User: The target is the large ribosomal subunit protein uL6 from Maridesulfovibrio salexigens, and the binder is a two-helix minibinder. The structures and the binding changes discussed here are all computed; none has been measured in a lab.
Target sequence: MSRIGKKPIDIPSGVEVTVGADVVSVKGPKGTITTPVHPMVSFTVADNAVEVKRSGDSRQERAQHGLHRSLLANCIEGVSKGFSKTLEVVGVGYKVNVQGKNIVLNVGFSHPVNYELPAGIEASAEGNTKLTISGVDKQLVGEVAAQLRRVRPPEPYKGKGIKYIDEQIRRKAGKSGK
Starting binder, the first current lead: SRRERYIEDIQDLLIPIRAVHYEIAEILLEDGDSVSGEVRQELREALWFLVSLQHFLTQVVEALEEQ

The predicted pose of the binder on its target:
């Protein structure tokens, strides 16, 4: 746990880390995100880095230290580079459209499926078959992408459905041989 | 399967939990000095608990997916 948390986290140009009493605020080109100040963990900003220290050496203190160091590192990456997941809609007649914060999926149901994006998440479509979910919050980007994929997971025969762009789908031949 | 159902149920909880997490952080940032010290401390403790809960649930999902 812990030894990773001893190394300072680099703060890239354009990113500002502000340590408050209750939360650490991280501001950058892609937005702003916060992570809490835990009583077992302290943060020191010096020039181009933030040092994350723990109050002692117990198992819980080491666990909180590692966790909060990782959360802050994700905040810094999120506001500087951002996080994204790309999904692909596979199947004849299947398509995706983005209308602001609403994603419209035509994926074989009798009606379109609407998905409202939570705050802090953006989406874009390339053509009508690729959907990119992006935001500053790594965990939220991942969870939104998982919910969208679950609307129509890829099936094993023709591979139809919503998949991650780099996902390998195990395929089966049909019983009838087509 | 029962495992796939557990994964889906936990993942469905993570989005509203993160929304509550950010609501509390926003209260602390915007109004932290204007609430009582007791309320402020309760909000901080809730925030610490929510972060740990999110971390634990994410680890459970990862463990279930690796089987």
């Amino acid at each position: 746990m812990s030894r990773i948390g001893k190394k300072p986290i680099d703060i890239p140009s354009g990113v500002e880390v502000t340590v408050g009493a209750d939360v650490v605020s991280v501001k950058g080109p892609k937005g702003t995100i916060t992570t809490p100040v835990h009583p077992m963990v302290s943060f020191t900003v010096a020039d181009n880095a933030v040092e994350v220290k723990r109050s002692g050496d117990s198992r819980q203190e080491r666990a909180q230290h590692g966790l909060h160091r990782s959360l802050l590192a994700n905040c810094i990456e999120g506001v500087s580079k951002g996080f994204s997941k790309t999904l692909e809609v596979v199947g004849v007649g299947y398509k995706v459209n983005v209308q602001g914060k609403n994603i419209v999926l035509n994926v074989g149901f009798s009606h379109p499926v609407n998905y409202e994006l939570p705050a802090g998440i953006e989406a874009s479509a390339e053509g009508n078959t690729k959907l990119t979910i992006s935001g500053v919050d790594k965990q939220l980007v991942g969870e939104v992408a998982a919910q969208l994929r679950r609307v129509r997971p890829p099936e094993p025969y023709k591979g139809k459905g919503i998949k991650y762009i780099d996902e390998q789908i195990r395929r089966k031949a049909g019983k009838s041989g087509k | 399967s029962r495992r796939e159902r557990y994964i889906e149920d936990i993942q469905d909880l993570l989005i509203p939990i993160r929304a509550v997490h950010y609501e509390i952080a926003e209260i602390l940032l915007e109004d932290g000095d204007s609430v009582s010290g007791e309320v402020r401390q309760e909000l901080r403790e809730a925030l610490w608990f929510l972060v740990s809960l999110q971390h634990f649930l994410t680890q459970v999902v990862e463990a279930l997916e690796e089987q």
The first design carries two edits on helix 1, Y22T and L29F. The binder's Tyr22 packs on the target's Ile33 and Asp137 and hydrogen-bonds to Asp137, while Leu29 packs on the target's Val23. How would you describe the impact of this pair on binding?

Advisor: Negative, most likely, and the predicted drop is large. The starting binder remains the current lead. The model no longer settles on a placement for the binder, so there are no new contacts to read. Thr22 is smaller and has no aromatic ring, which may cost packing near Ile33, but the two edits came together and neither can be blamed alone.

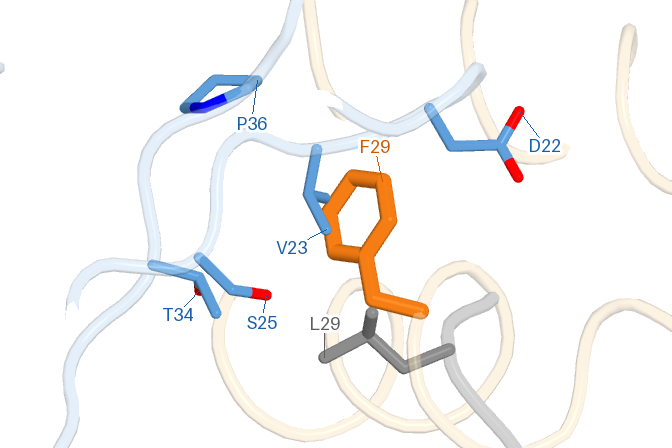
L29F laid onto the earlier design's pose, near the target's Val23, Ser25 and Pro36; the old side chain is gray, the new one orange and the target's residues blue. Dashes in these pictures mark polar contacts in a single prediction; some don't hold up in repeat predictions, and the text doesn't count them.

User: Next is L14R, also on helix 1. Leu14 packs on the target's Glu143. Is L14R deleterious to binding of the target?

Advisor: No, it is predicted to be neutral, so the current lead stays. Arg14 still packs on Glu143 and adds a salt bridge to it, as opposite charges allow. Elsewhere, the binder's His21 now packs on the target's Pro36 and Val51 on Leu67, while Arg18 no longer packs on Leu140. Perhaps these gains and losses offset one another.

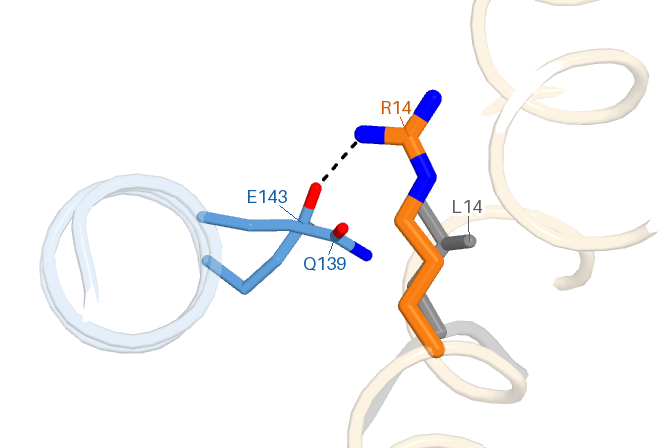
L14R beside the target's Gln139 and Glu143.

User: On helix 2, Thr58 only grazes the target's Gln139. Describe the binding consequence of the T58S variant.

Advisor: None, as far as the prediction shows. The current lead is kept. Ser58 has no lasting contact with the target, but Thr58 had little to lose. The two side chains are both small and polar, which probably makes this a mild swap.

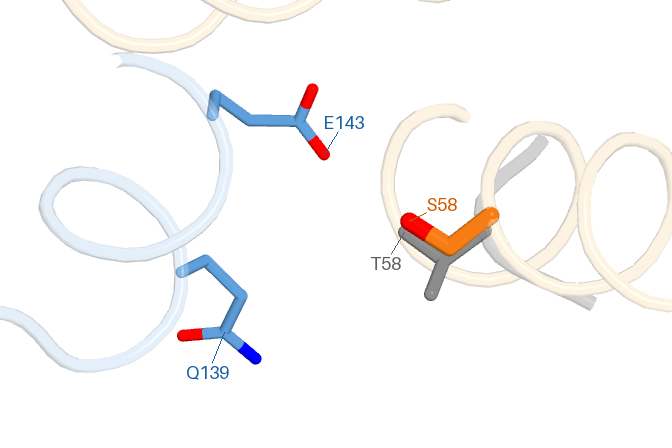
T58S, with the target's Gln139 and Glu143 drawn.

User: Back on helix 1, Arg18 forms a salt bridge with the target's Asp137 and packs on Gln139 and Leu140. How would you describe the impact of R18N on binding?

Advisor: Negative, most likely, with a large predicted loss from this single edit. The current lead is unchanged. The binder's position becomes uncertain in the model, so Asn18 cannot be assigned contacts. Asparagine is shorter than arginine and carries no charge, so the likely cost is the salt bridge to Asp137 and some of the packing around it.

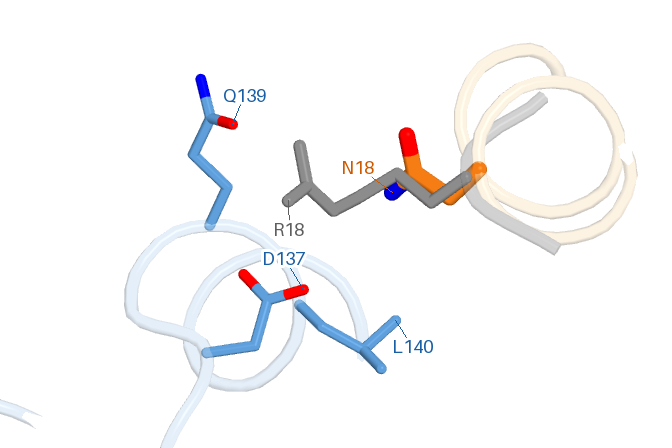
R18N laid onto the earlier design's pose, near the target's Asp137, Gln139 and Leu140.

User: The following design pairs R40Y with T58P, both on helix 2. Arg40 makes a salt bridge with the target's Asp22, and Thr58 just brushes Gln139. Is this pair deleterious to binding of the target?

Advisor: Yes, deleterious, and the prediction puts the loss as large. The current lead carries on without these edits. No dependable placement comes out, so neither new residue has contacts to report. Tyrosine lacks arginine's positive charge, and proline tends to disrupt a helix; either could contribute, and this design cannot separate them.

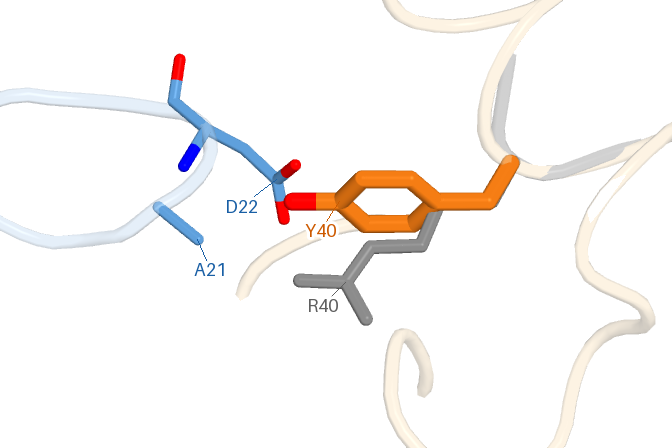
R40Y laid onto the earlier design's pose, near the target's Ala21 and Asp22.

User: V35L sits in the loop between the helices, where Val35 has no lasting contact with the target. Describe the binding consequence of the V35L variant.

Advisor: None, by the prediction. The current lead stays as it was. Leu35 does not touch the target either, and the one recorded change is elsewhere: the binder's Ile15 stops packing on the target's Val144. Swapping one greasy side chain for a slightly larger one, away from the target, plausibly matters little.

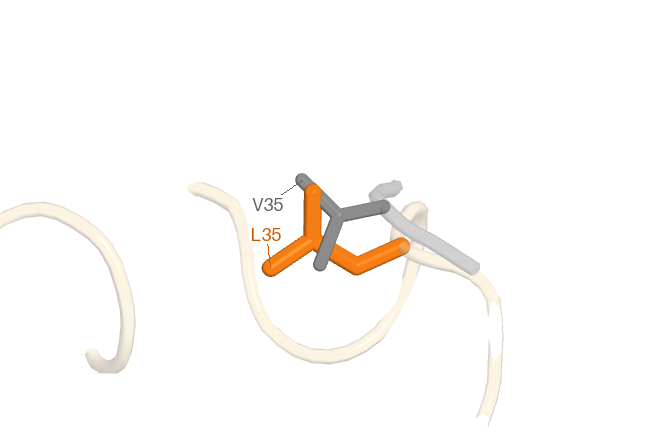
V35L in the binder's loop, with no target residue close enough to be drawn.

User: Now L29Q and R40L together. Leu29, on helix 1, packs on the target's Val23; Arg40, on helix 2, holds its salt bridge with Asp22. How would you describe the impact of this pair on binding?

Advisor: Negative, most likely, and again the predicted fall is large. The current lead is retained. The model finds no reliable arrangement, leaving the new contacts unknown. The pair puts a polar side chain where a greasy one met Val23, and removes the charge that faced Asp22. Both changes look unfavorable, but their shares cannot be split.

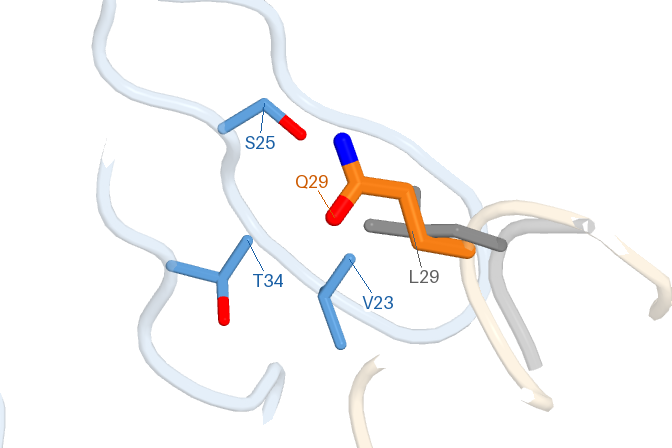
L29Q laid onto the earlier design's pose, near the target's Val23, Ser25 and Thr34.

User: Two helix 2 residues change next, W48I and V51Y. Trp48 hydrogen-bonds to the backbone of the target's Val37 and packs on His38 and Pro39. Val51 packs on Pro36. Is this pair deleterious to binding of the target?

Advisor: Yes, deleterious, with a large predicted loss, so the current lead does not change. The binder has no trustworthy placement here, and the contacts of Ile48 and Tyr51 stay unresolved. Isoleucine cannot make the side-chain hydrogen bond that tryptophan made, which may be part of the cost. How much comes from the bulkier Tyr51 is unclear.

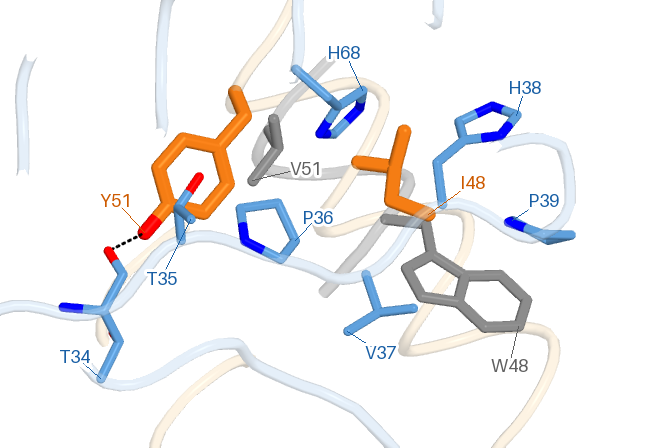
W48I and V51Y near the target's Pro36, Val37, His38 and Pro39.

User: Y22A changes helix 1 alone. In the current lead, Tyr22 packs on the target's Ile33 and Asp137 and hydrogen-bonds to Asp137. Describe the binding consequence of the Y22A variant.

Advisor: Decline, and a large one in the prediction. The current lead holds its place. Once more the model loses confidence in where the binder sits, so Ala22 has no contacts to compare. Alanine has neither the ring nor the hydroxyl of tyrosine, so losing the packing and the hydrogen bond is the likely reason.

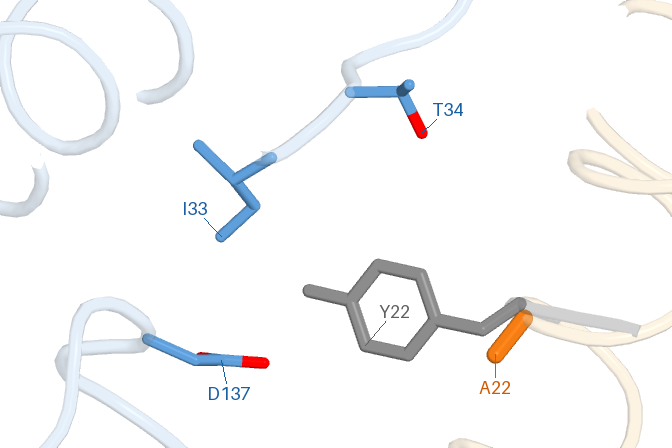
Y22A laid onto the earlier design's pose, near the target's Ile33, Thr34 and Asp137.

User: The next design combines V35L, in the loop, with S52Y on helix 2. Val35 does not touch the target, and Ser52 only skims Gln64. How would you describe the impact of this pair on binding?

Advisor: Positive, most likely: a plain predicted gain. This design becomes the current lead, carrying both edits forward. Tyr52 makes light contact with the target's Gln64 and now Leu67, while Leu35 still touches nothing and Ile15 again stops packing on Val144. Since V35L alone was predicted neutral, S52Y probably matters more, perhaps because its larger aromatic side chain reaches further. The contacts are slight, though, and the edits may work together.

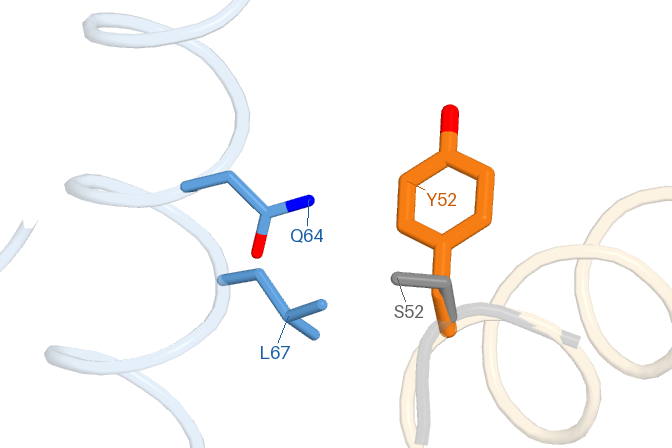
S52Y beside the target's Gln64 and Leu67.

User: With Leu35 and Tyr52 in place, E26R is tried on helix 1. Glu26 has no lasting contact with the target. Is E26R deleterious to binding of the target?

Advisor: No; it is predicted to be advantageous, by a plain margin. The current lead now carries V35L, S52Y and E26R. Arg26 has no lasting contact with the target either, so the contacts do not explain the gain. The edit reverses a charge, but how that would help is not visible here.

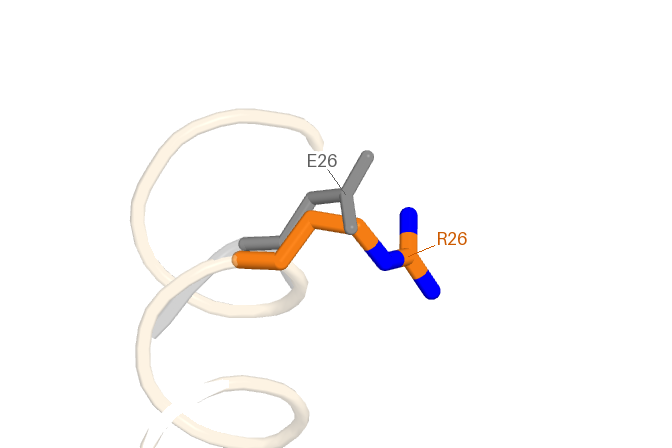
E26R on helix 1, with no target residue close enough to be drawn.

User: E4Q is also on helix 1, and Glu4 makes no steady contact with the target. Describe the binding consequence of the E4Q variant.

Advisor: None, according to the prediction. The current lead keeps Glu4. Gln4 stays clear of the target as well. Removing this negative charge appears to matter little, which fits a position outside the contact surface.

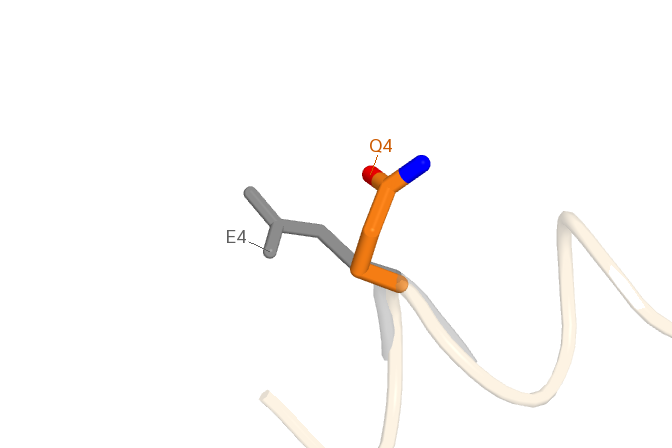
E4Q on helix 1, with no target residue close enough to be drawn.

User: E23K is a charge reversal on helix 1, at another residue without a lasting target contact. How would you describe the impact of E23K on binding?

Advisor: Negligible, most likely. The current lead is still the design with V35L, S52Y and E26R. Lys23 gains no steady contact with the target. Reversing a charge on this helix is therefore not a general route to a better prediction, even though E26R scored a gain.

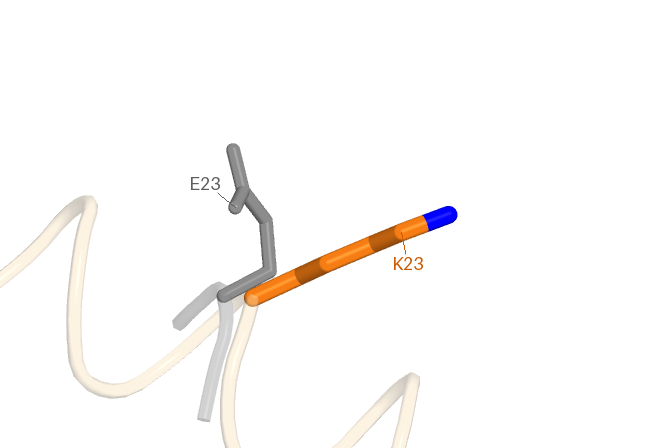
E23K on helix 1, with no target residue close enough to be drawn.

User: W48I now comes by itself, on helix 2 of the current lead. Trp48 hydrogen-bonds to the backbone of the target's Val37 and packs on His38 and Pro39. Is W48I deleterious to binding of the target?

Advisor: Yes, deleterious, by a plain predicted margin. Trp48 stays in the current lead. Ile48 still packs on His38 and Pro39 but loses the hydrogen bond to Val37. Away from the edit, the binder's Arg18 also loses a salt bridge with the target's Glu143. The missing hydrogen bond is a likely reason, since isoleucine's side chain has no polar group.

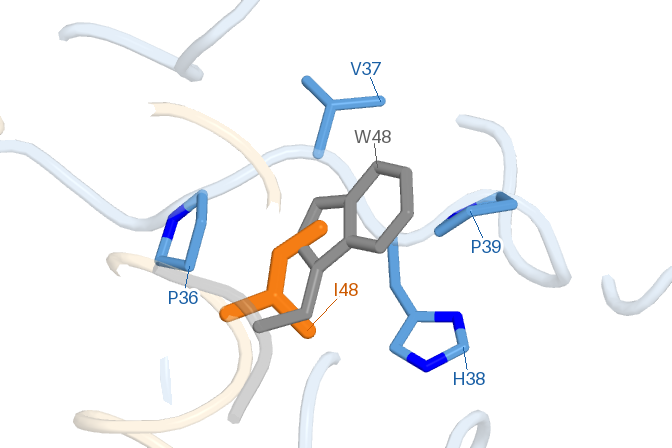
W48I beside the target's Pro36, Val37, His38 and Pro39.

User: W48V is then paired with L14Y on helix 1. Leu14 packs on the target's Glu143, and Trp48 has the same contacts as before. Describe the binding consequence of this pair.

Advisor: Decline, a plain one in the prediction, so the current lead remains. Tyr14 still packs on Glu143, but Val48 keeps only His38, losing Pro39 and the hydrogen bond to Val37. The binder's Val51 gains packing on the target's Leu71, while Arg18 loses its packing on Gln139 and its salt bridge with Glu143. Valine's small, nonpolar side chain may explain the losses at 48, though L14Y could also contribute.

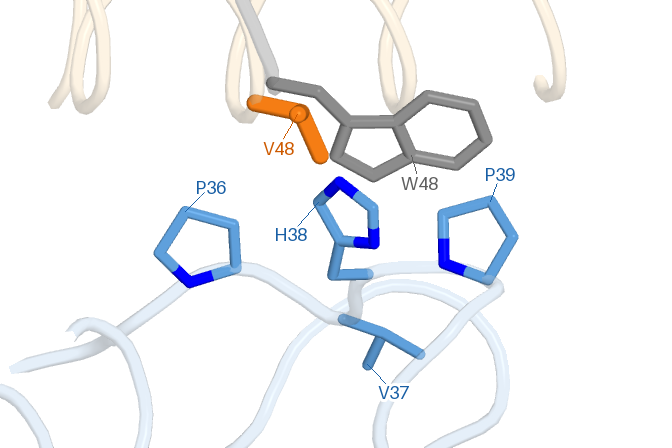
W48V beside the target's Pro36, Val37, His38 and Pro39.

User: Two arginines change next, R18N on helix 1 and R44D on helix 2. In the current lead, Arg18 has salt bridges with the target's Asp137 and Glu143 and packs on Gln139 and Leu140. Arg44 packs on Asp22 and forms a salt bridge with it. How would you describe the impact of this pair on binding?

Advisor: Negative, most likely, with a large predicted loss. The current lead is not replaced. The model cannot place the binder with confidence, so the new contacts are undefined. R18N alone already gave a large predicted loss in the starting binder. R44D would put a negative charge near Asp22, which should repel, but its own share is unknown.

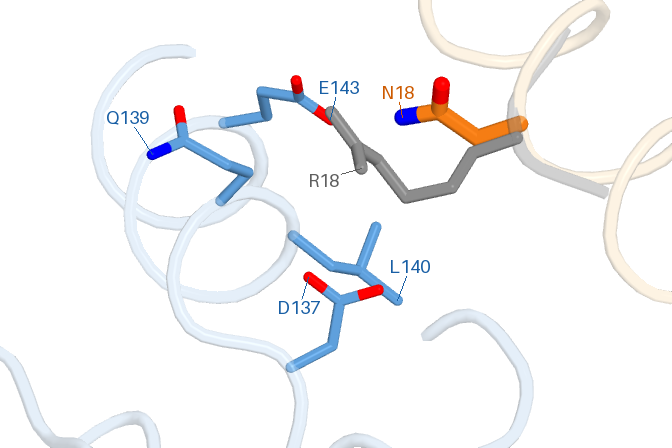
R18N laid onto the earlier design's pose, near the target's Asp137, Gln139, Leu140 and Glu143.

User: The next design has L29V on helix 1 and H55D on helix 2. Leu29 packs on the target's Val23, and His55 packs on Leu67. Is this pair deleterious to binding of the target?

Advisor: Yes, deleterious, by a plain predicted margin. The current lead stands. Val29 now only grazes Val23, while Asp55 still packs on Leu67. Valine is shorter than leucine, which may weaken the contact with Val23. Placing a charged aspartate against greasy Leu67 could also hurt, and the pair leaves this open.

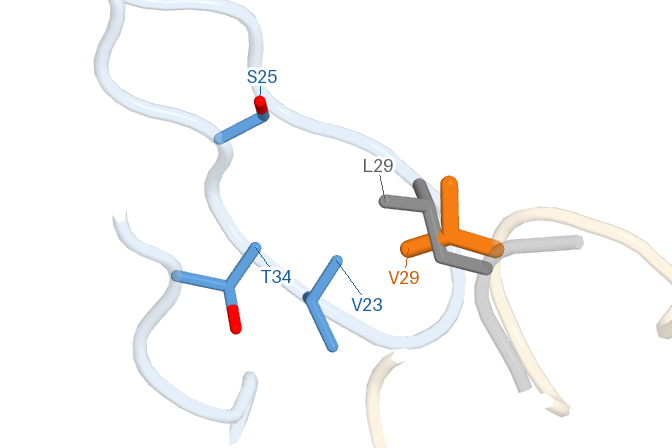
L29V near the target's Val23, Ser25 and Thr34.

User: That is the last design. Which one is the overall best, and what does this target want from a binder?

Advisor: The overall best is the current lead with V35L, S52Y and E26R, predicted to be plainly better than the starting binder.
Final sequence: SRRERYIEDIQDLLIPIRAVHYEIARILLEDGDSLSGEVRQELREALWFLVYLQHFLTQVVEALEEQ

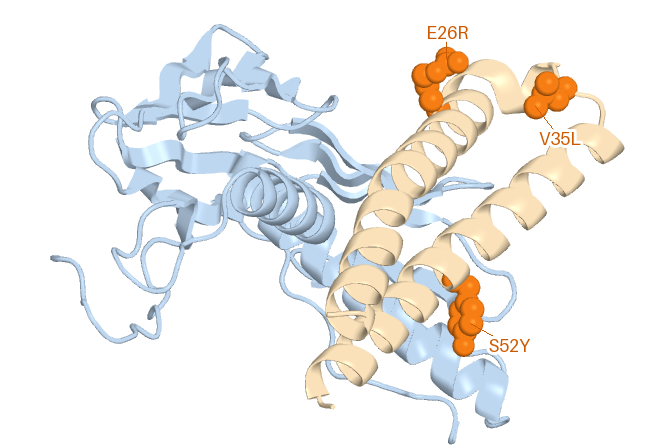
The whole final complex, with the target pale blue, the binder pale orange and the side chains that differ from the start as orange spheres.

The predictions favor keeping three binder positions above all. Position 18 needs a long, positively charged side chain: Arg18 meets the target's Asp137 and Glu143, and asparagine brings a large predicted loss. Position 22 needs an aromatic residue that can also hydrogen-bond, as Tyr22 does with Asp137; alanine fails badly in the prediction. Position 48 favors tryptophan, which packs on His38 and Pro39 and hydrogen-bonds to Val37's backbone. Isoleucine keeps the packing but is still predicted to be worse.

The advice is less certain where edits came only in pairs. Leucine at 29 looks sensible against Val23, since every design that changes it is predicted to be worse. Arginines at 40 and 44 suit the negative charge of Asp22, and removing either charge is best avoided.

Tyrosine at 52 is favored near Gln64 and Leu67, although it was tested only alongside V35L. Arginine at 26 is also favored, for reasons the contacts do not show. Position 14 tolerates arginine, but its extra salt bridge to Glu143 brings no predicted gain. Edits that avoid the target at 4, 23 and 35 change little on their own.

So the predictions favor protecting the charged, aromatic and greasy contacts already in place, and looking for gains at the edges. They advise against shortening or neutralizing Arg18, stripping Tyr22, or trading Trp48 for a small greasy residue.